Student: The target is ferredoxin: MAKYKIEHDRPGCIGCGACARACPENWEMAKDGKSKCKKTSISQEEYKCNKKAADGCPVNVIHIKDDKGKKII

The starting nanobody, numbered sequentially like the target, is: EVQLVESGGGLVQPGGSLTLSCAASGSISSFEFVAWYRQAPGKKRELVAGIYSDGPIRYMDSVKGRFTISRDNAKNSVYLQMNSLRAEDTAVYYCAAFLYSEKPKYYWGQGTLVTVSS

Folding the sequences together gives this model.
Amino acid sequence: MAKYKIEHDRPGCIGCGACARACPENWEMAKDGKSKCKKTSISQEEYKCNKKAADGCPVNVIHIKDDKGKKII
Amino acid sequence: EVQLVESGGGLVQPGGSLTLSCAASGSISSFEFVAWYRQAPGKKRELVAGIYSDGPIRYMDSVKGRFTISRDNAKNSVYLQMNSLRAEDTAVYYCAAFLYSEKPKYYWGQGTLVTVSS
Repeated sequence: MAKYKIEHDRPGCIGCGACARACPENWEMAKDGKSKCKKTSISQEEYKCNKKAADGCPVNVIHIKDDKGKKII
Repeated sequence: EVQLVESGGGLVQPGGSLTLSCAASGSISSFEFVAWYRQAPGKKRELVAGIYSDGPIRYMDSVKGRFTISRDNAKNSVYLQMNSLRAEDTAVYYCAAFLYSEKPKYYWGQGTLVTVSS
């Protein structure tokens, strides 16, 4: 089921909310003003939404690796 | 290409007020997020206040009730009214305009310094 892993450098997040708007199923804004993801292990079907979140990040703190640990984003 | 130019920074005593202005060289109405960020010495840049294109407004907790963000799309301008200023509000303040859908574009101003000191 899980095909990808999300790594989020949360200390670098600037709180713009782009990820939560791109992928509300897996990304939300936390009380501290930074985003957080609900699941870090995601399926192939969940990839597209999370890729949009990563691609839209103005500070590039969202990264995605495949199930072999290869950096995809 | 959009240029953002901040103005209104300066030295102010604790308890004082300042109004920051951000003039855009083009339309800001198409941006999905317009905001003020700040960066104090030795700290990371943090969101102060922001307006989403569909209306929601966000403030960092420490400035709620003291700061007000607004925008004037006709003048392509974003404003930050800062009241009841404290020493911890001392920072360089940056205007930002983000378009992060389909073809992301991120614009930042040069920054304007706000110093709150007695």

Tutor: Every structure and binding outcome here is computed rather than measured.

Student: The first trial changes the binder's Asp54 to Ser, Arg58 to Ser and Tyr100 to Ile. What happens?

Tutor: Originally, Asp54 forms a salt bridge with target Arg21, Arg58 hydrogen-bonds to the target's Gly15 backbone, and Tyr100 rests against target Ala18 and Gly56. The mutations are predicted to be harmful. No reliable pose emerges, perhaps because serine is too short for those polar interactions.

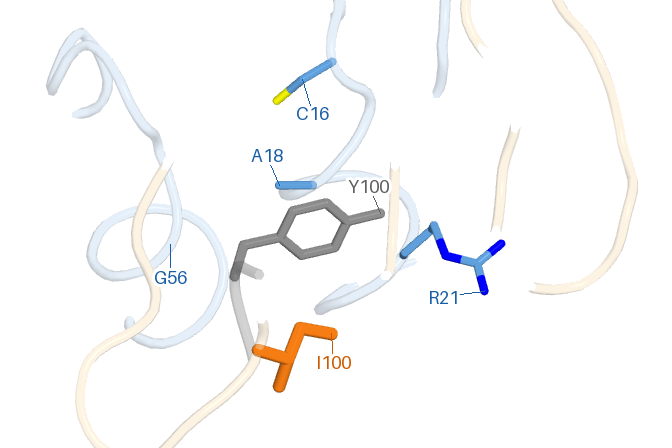
Tyr100 to Ile on the parent's pose, with the old side chain gray, the new orange, and target Cys16, Ala18, Arg21 and Gly56 blue. Here and below, any dashes link polar atoms that lie close in one sampled model; the description keeps to bonds found in a majority of the models.

Student: What about Phe33 to Thr, Phe98 to Tyr and Tyr106 to Ala?

Tutor: Phe33 touches target Cys16, and Phe98 covers target Ile14, Cys16 and Pro58. Tyr106 meets target Pro58 and hydrogen-bonds to the target's Gly56 backbone. Predicted affinity decreases. Without a credible complex, the cause stays open.

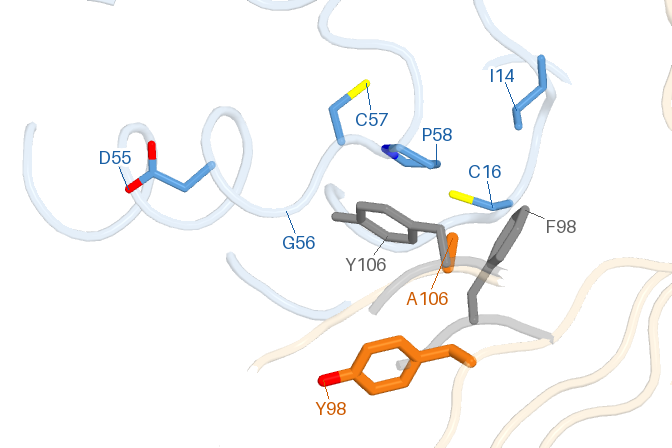
Phe98 to Tyr and Tyr106 to Ala, overlaid on the parent's pose near target Ile14, Cys16, Gly56 and Pro58.

Student: And Phe98 to Leu with Lys105 to Gly?

Tutor: Phe98 lies on that same hydrophobic patch, while Lys105 has no stable partner. The pair is expected to hurt. The binder's placement is uncertain, so contacts cannot explain why.

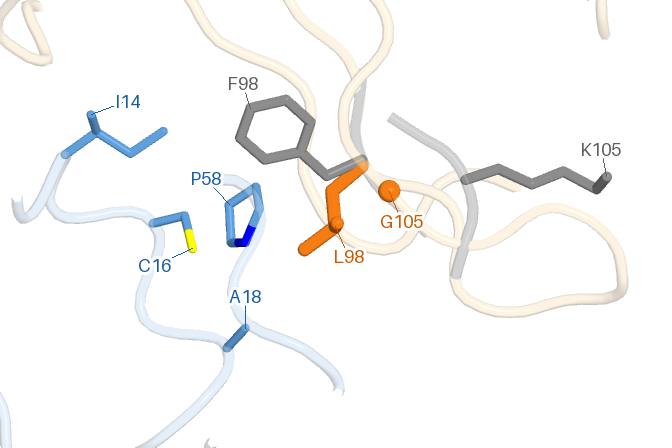
Phe98 to Leu and Lys105 to Gly, overlaid near target Ile14, Cys16 and Pro58.

Student: How do Arg58 to Leu and Tyr100 to Gln fare?

Tutor: They replace the residues contacting target Gly15, Ala18 and Gly56, and are computed to be unfavorable. There is no dependable pose, but leucine's side chain cannot hydrogen-bond and glutamine offers less nonpolar surface, either of which could matter.

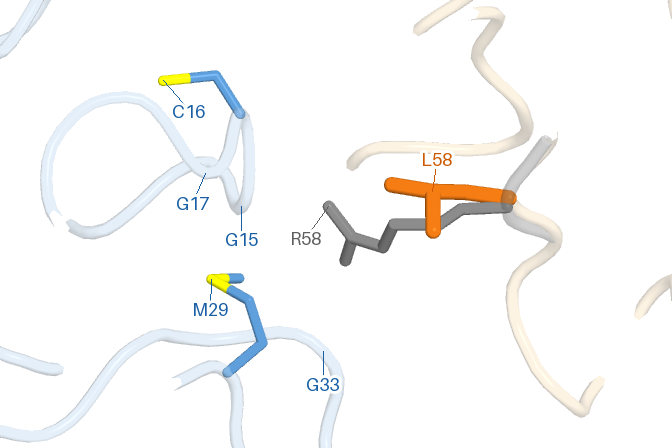
Arg58 to Leu, overlaid near target Gly15, Cys16 and Gly17.

Student: What of Ile57 to Leu, Phe98 to Leu and Tyr100 to Phe?

Tutor: Ile57 makes no lasting contact, while the rings cover target Ile14, Cys16, Ala18, Gly56 and Pro58. Predicted affinity increases, and this becomes the parent sequence. Leu57 stays unengaged, Leu98 grazes target Ile14 and Cys16, and Phe100 sits against target Cys16 and Ala18. Binder Tyr106 loses its hydrogen bond. A ring without a hydroxyl may suit this nonpolar surface, though its effect is not isolated.

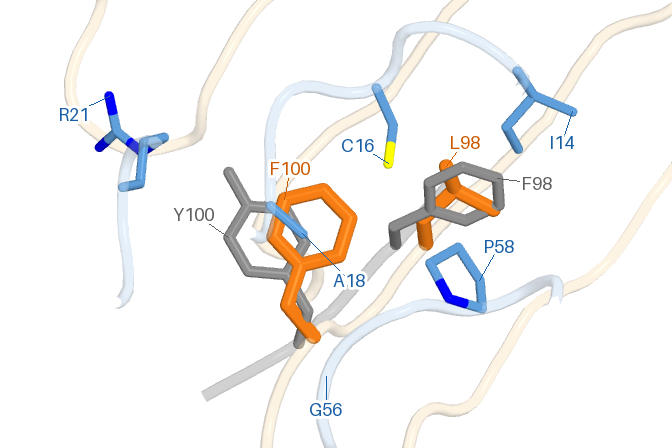
Tyr100 to Phe and Phe98 to Leu beside target Ile14, Cys16, Ala18 and Pro58.

Student: On that parent sequence, what do Lys105 to Gly and Tyr106 to Ala do?

Tutor: Lys105 still lacks a steady partner, and Tyr106 leans on target Pro58. The pair is predicted to be very helpful and is carried forward. Both new residues only brush that proline, but binder Leu98 now packs against target Cys16 and Pro58, and binder Arg58 gains a hydrogen bond to the target's Cys16 backbone. Removing bulk may let the rest of the interface settle closer.

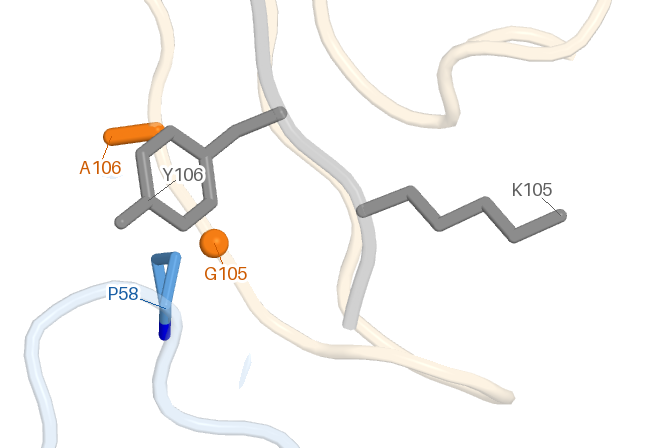
Tyr106 to Ala and Lys105 to Gly beside target Pro58.

Student: What follows from Arg58 to Tyr, Leu98 to Ile and Gly105 to Lys?

Tutor: Arg58 bonds to the backbone of target Gly15 and Cys16, Leu98 covers target Ile14, Cys16 and Pro58, and Gly105 skims that proline. This trial is computed to be unfavorable. Tyr58 merely grazes target Gly33, Ile98 loses target Ile14, and binder Phe100 loses some packing. These losses probably outweigh binder Pro104's new contacts with target Cys57 and Pro58.

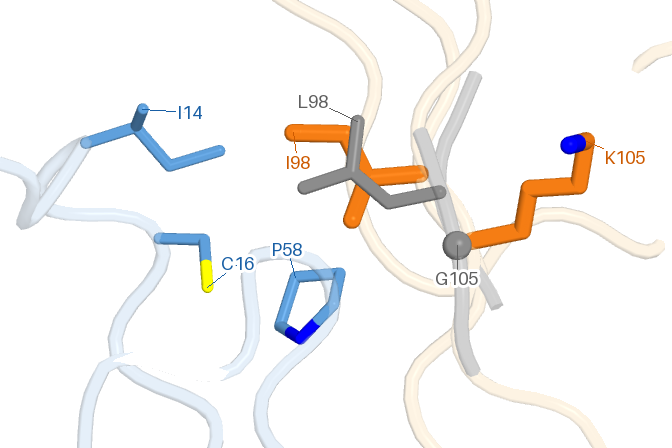
Leu98 to Ile and Gly105 to Lys beside target Ile14, Cys16 and Pro58.

Student: And Tyr52 to Gln, Leu98 to His and Phe100 to Thr?

Tutor: Tyr52 hydrogen-bonds to the target's Cys16 backbone and lies against target Arg21. Leu98 covers its patch, and Phe100 spans target Cys16, Ala18, Gly56 and Pro58. Predicted affinity decreases sharply. No convincing pose remains, plausibly because more polar residues replace the hydrophobic center.

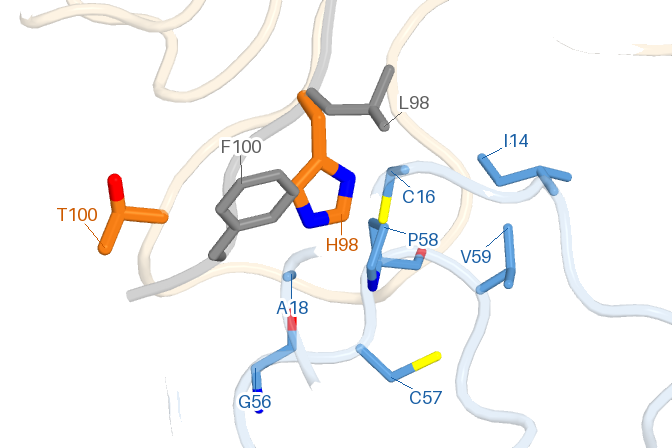
Phe100 to Thr and Leu98 to His, overlaid near target Ile14, Cys16, Ala18 and Pro58.

Student: How about Phe33 to His, Pro104 to Ile and Ala106 to Phe?

Tutor: The old residues touch target Cys16, Gly56 and, lightly, Pro58, respectively. The mutations are expected to hurt badly. The binder cannot be placed reliably, so added polarity and a reshaped CDR3 loop are only possible causes.

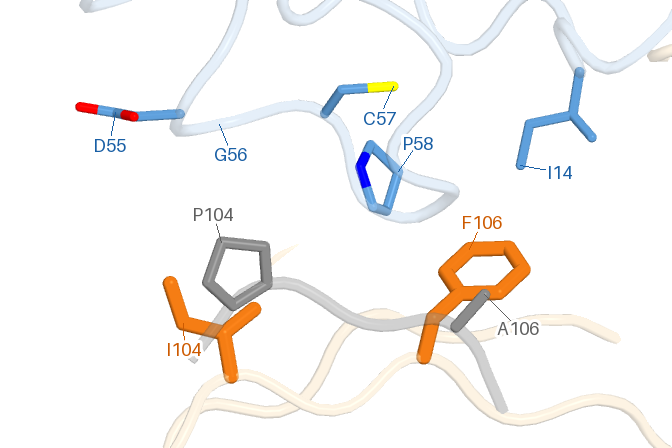
Pro104 to Ile and Ala106 to Phe, overlaid near target Gly56, Cys57 and Pro58.

Student: What do Glu32 to Asp, Ser101 to Gly and Lys103 to Arg bring?

Tutor: None of the old residues contacts the target consistently. The set is expected to help, and it joins the parent sequence. Asp32 and Arg103 remain unengaged, while Gly101 brushes target Asp55 and Gly56. Binder Pro104 gains target Cys57, and binder Phe100 leaves target Gly56. Glycine may let the loop adjust, but any of the three could contribute.

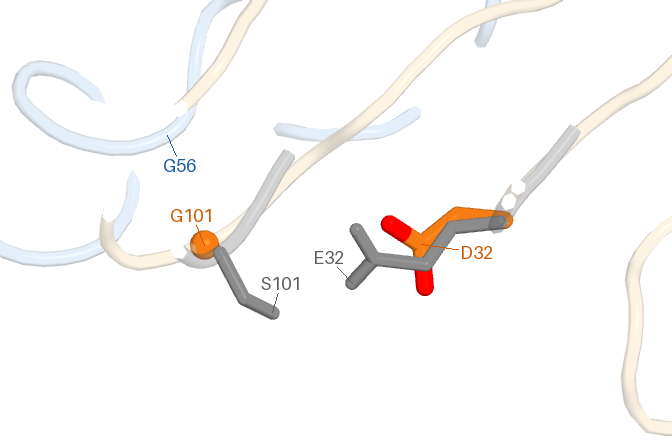
Ser101 to Gly and Glu32 to Asp, shown with target Gly56.

Student: Then Phe100 to Tyr, Glu102 to Asp and Gly105 to Lys?

Tutor: Phe100 now rests on target Cys16, Ala18 and Pro58, Glu102 has no regular partner, and Gly105 skims target Pro58. This is predicted to be very harmful. Tyr100 keeps the packing and even hydrogen-bonds to the target's Cys16 backbone, while Asp102 and Lys105 add nothing. The contacts do not explain the drop.

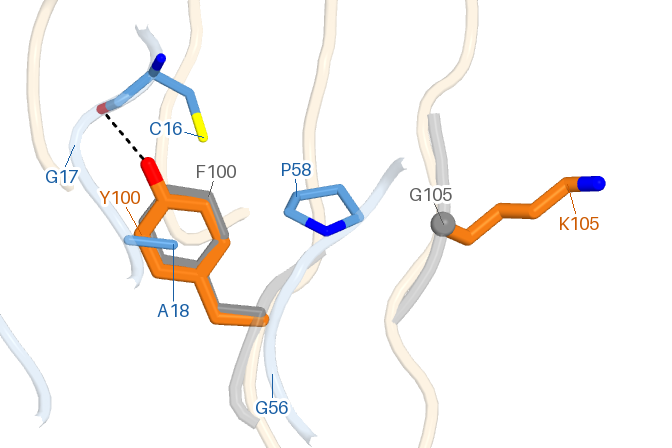
Phe100 to Tyr and Gly105 to Lys beside target Cys16, Ala18 and Pro58.

Student: What if Phe100 to Tyr comes with Gly101 to Ser?

Tutor: Phe100 starts with the same contacts, and Gly101 lightly touches target Asp55 and Gly56. Predicted affinity decreases greatly. Tyr100 adds packing against target Gly56, while Ser101 has no steady contact. The hydroxyl may be costly to bury, or serine may restrict the loop.

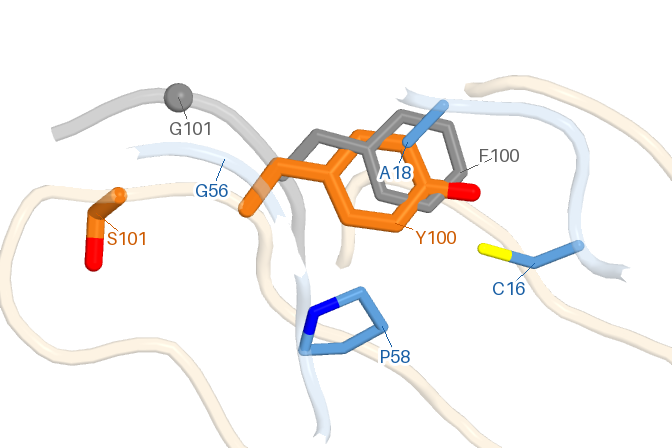
Phe100 to Tyr and Gly101 to Ser beside target Cys16, Ala18, Gly56 and Pro58.

Student: And Leu99 to Ile, Phe100 to Leu and Gly105 to Tyr?

Tutor: Beside Phe100's patch, Leu99 grazes target Gly56 and Pro58, and Gly105 grazes that proline. The trial is computed to be strongly unfavorable. Leu100 keeps target Ala18 and Pro58 but loses Cys16, and Ile99 and Tyr105 only brush the proline. Leucine may lack the ring's reach.

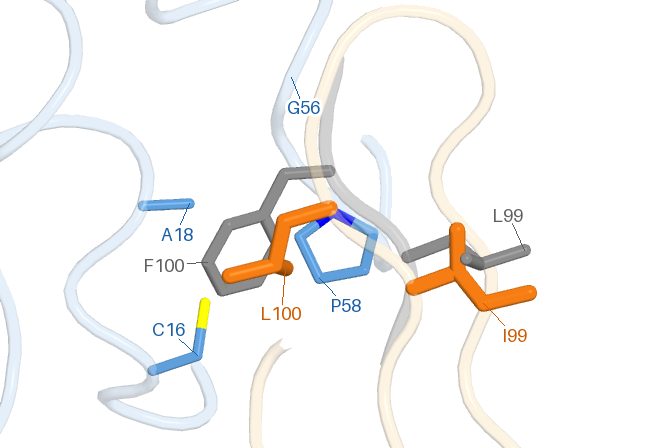
Phe100 to Leu and Leu99 to Ile beside target Cys16, Ala18, Gly56 and Pro58.

Student: What happens with Leu98 to Tyr, Phe100 to Tyr and Pro104 to Tyr?

Tutor: Leu98 and Phe100 cover the surface around target Cys16 and Pro58, and Pro104 lies against target Gly56 and Cys57. The combination is expected to hurt severely. It yields no trustworthy pose, possibly because three tyrosines crowd the loop.

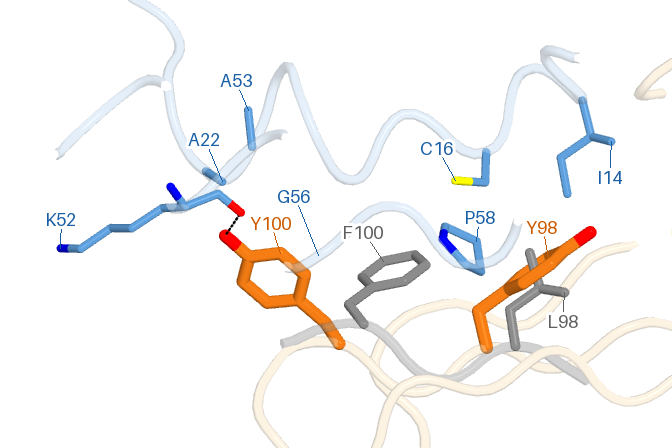
Phe100 to Tyr and Leu98 to Tyr, overlaid near target Ile14, Cys16, Gly56 and Pro58.

Student: And with Leu98 to Phe, Phe100 to Tyr and Gly105 to Lys?

Tutor: Between them, the old residues touch target Ile14, Cys16, Ala18 and Pro58. The mutations are predicted to be harmful. Phe98 keeps leucine's partners, but Tyr100 shifts from target Pro58 toward Gly17 and Arg21 and bonds to the target's Cys16 backbone. Binder Tyr52 and Arg58 lose their own bonds there, probably a poor trade even though Arg58 gains one to target Gly33.

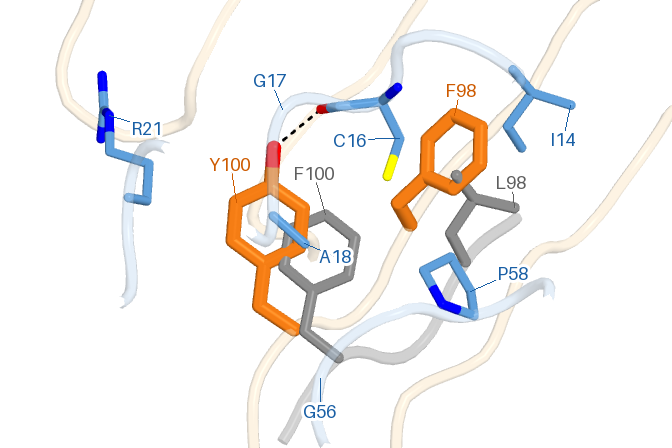
Phe100 to Tyr and Leu98 to Phe beside target Ile14, Cys16, Gly17, Arg21 and Pro58.

Student: How do Tyr52 to Ile, Arg58 to Pro and Phe100 to Leu fare?

Tutor: Tyr52 and Arg58 hydrogen-bond to the target loop carrying Cys16, and Phe100 packs against it. Predicted affinity decreases steeply. No pose is well supported, perhaps because neither isoleucine nor proline can supply those bonds.

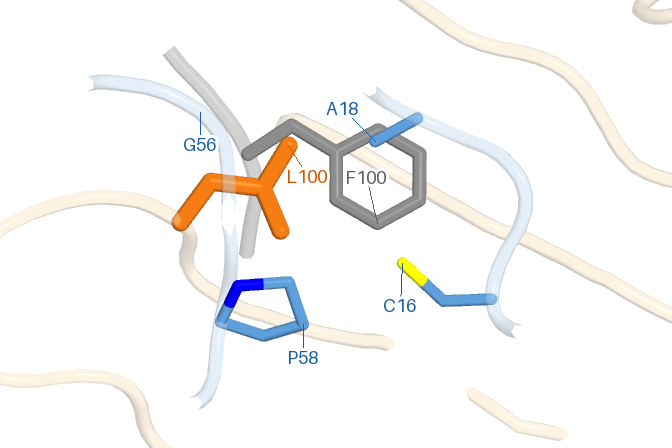
Phe100 to Leu, overlaid near target Cys16, Ala18, Gly56 and Pro58.

Student: What about Leu98 to Phe with Gly105 to Lys?

Tutor: Leu98 covers target Ile14, Cys16 and Pro58, with Gly105 at the proline's edge. The pair is computed to be unfavorable. Lys105 stays peripheral, Phe98 loses target Cys16, and binder Arg58 loses its bond to that residue. The extra bulk may shift how the binder sits.

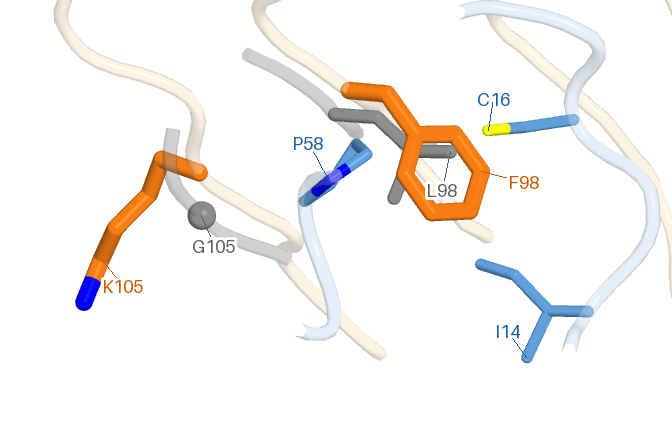
Leu98 to Phe and Gly105 to Lys beside target Ile14, Cys16 and Pro58.

Student: And Tyr52 to Phe with Asp54 to Glu?

Tutor: Tyr52 bonds to the target's Cys16 backbone and rests on target Arg21, the salt-bridge partner of Asp54. The pair is predicted to be very harmful. Glu54 keeps the bridge, but Phe52 loses the hydrogen bond and only skims both target residues. The missing hydroxyl is the likelier cause, though the longer acid may contribute.

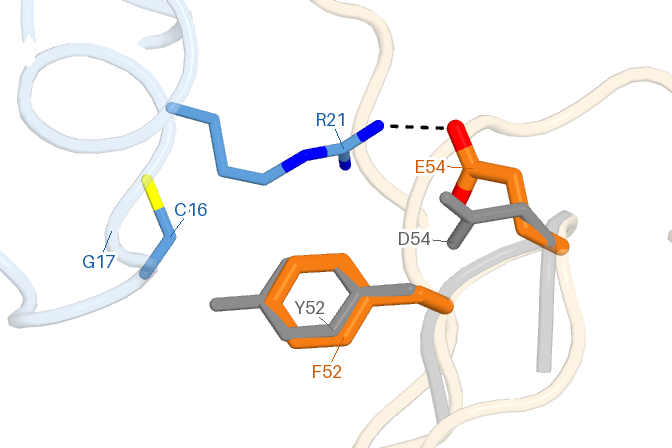
Tyr52 to Phe and Asp54 to Glu beside target Cys16, Gly17 and Arg21.

Student: What of Asp32 to Asn, Val34 to Leu and Leu98 to Ala?

Tutor: Only Leu98 has steady partners, target Ile14, Cys16 and Pro58. These mutations are expected to hurt greatly. Ala98 retains just the proline, binder Arg58 trades its bond to target Cys16 for one to target Gly33, and binder Pro104 leaves target Cys57. Alanine is probably too small for the space.

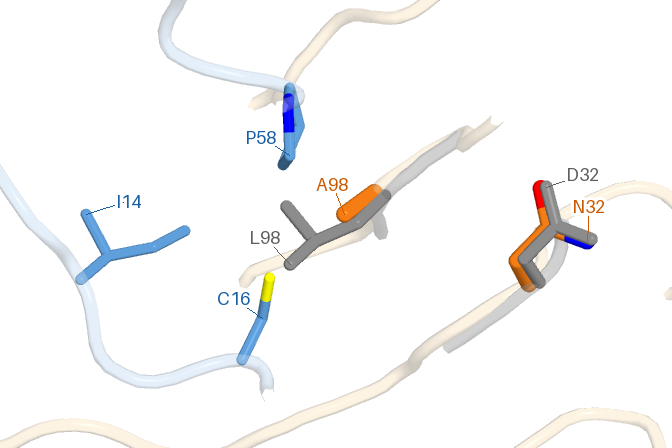
Leu98 to Ala and Asp32 to Asn, shown with target Ile14, Cys16 and Pro58.

Student: Which design is best overall?

Tutor: The one carrying Glu32 to Asp, Ile57 to Leu, Phe98 to Leu, Tyr100 to Phe, Ser101 to Gly, Lys103 to Arg, Lys105 to Gly and Tyr106 to Ala. Its interface is confidently modelled, and its predicted affinity is far above that of the start. Its sequence is: EVQLVESGGGLVQPGGSLTLSCAASGSISSFDFVAWYRQAPGKKRELVAGIYSDGPLRYMDSVKGRFTISRDNAKNSVYLQMNSLRAEDTAVYYCAALLFGERPGAYWGQGTLVTVSS

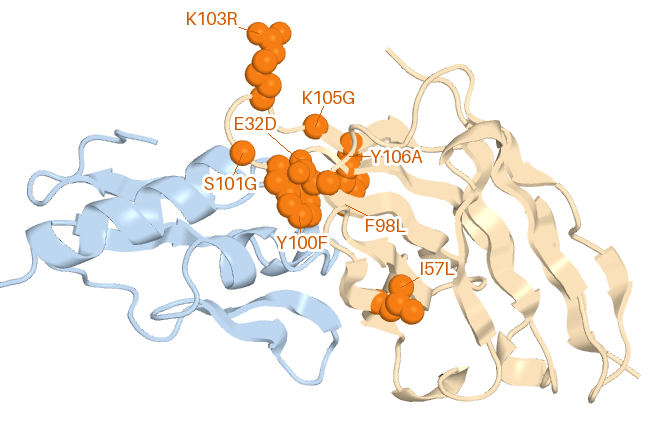
The final complex, with the target pale blue, the binder pale orange and side chains that differ from the start as orange spheres.

Student: So what does this target want from a binder?

Tutor: The predictions favor nonpolar cover for target Ile14, Cys16, Ala18 and Pro58. Binder Leu98 and Phe100 provide it, supported by Phe33, Tyr37 and Trp108, while binder Pro104 rests on target Gly56 and Cys57. They also favor hydrogen bonds from binder Tyr37, Tyr52 and Arg58 to the target backbone from Ile14 to Cys16, with binder Asp54 facing target Arg21.

Small residues are preferred at binder positions 101, 105 and 106, although context matters: Leu98 with Gly105 is predicted to be harmful in the starting sequence. Since every trial combines mutations, single-position rules remain inferences. With that caution, the predictions favor keeping the hydroxyl at binder position 52, and avoiding tyrosine or nonaromatic residues at 100, larger, smaller or polar substitutes for Leu98, and renewed bulk at 105 and 106.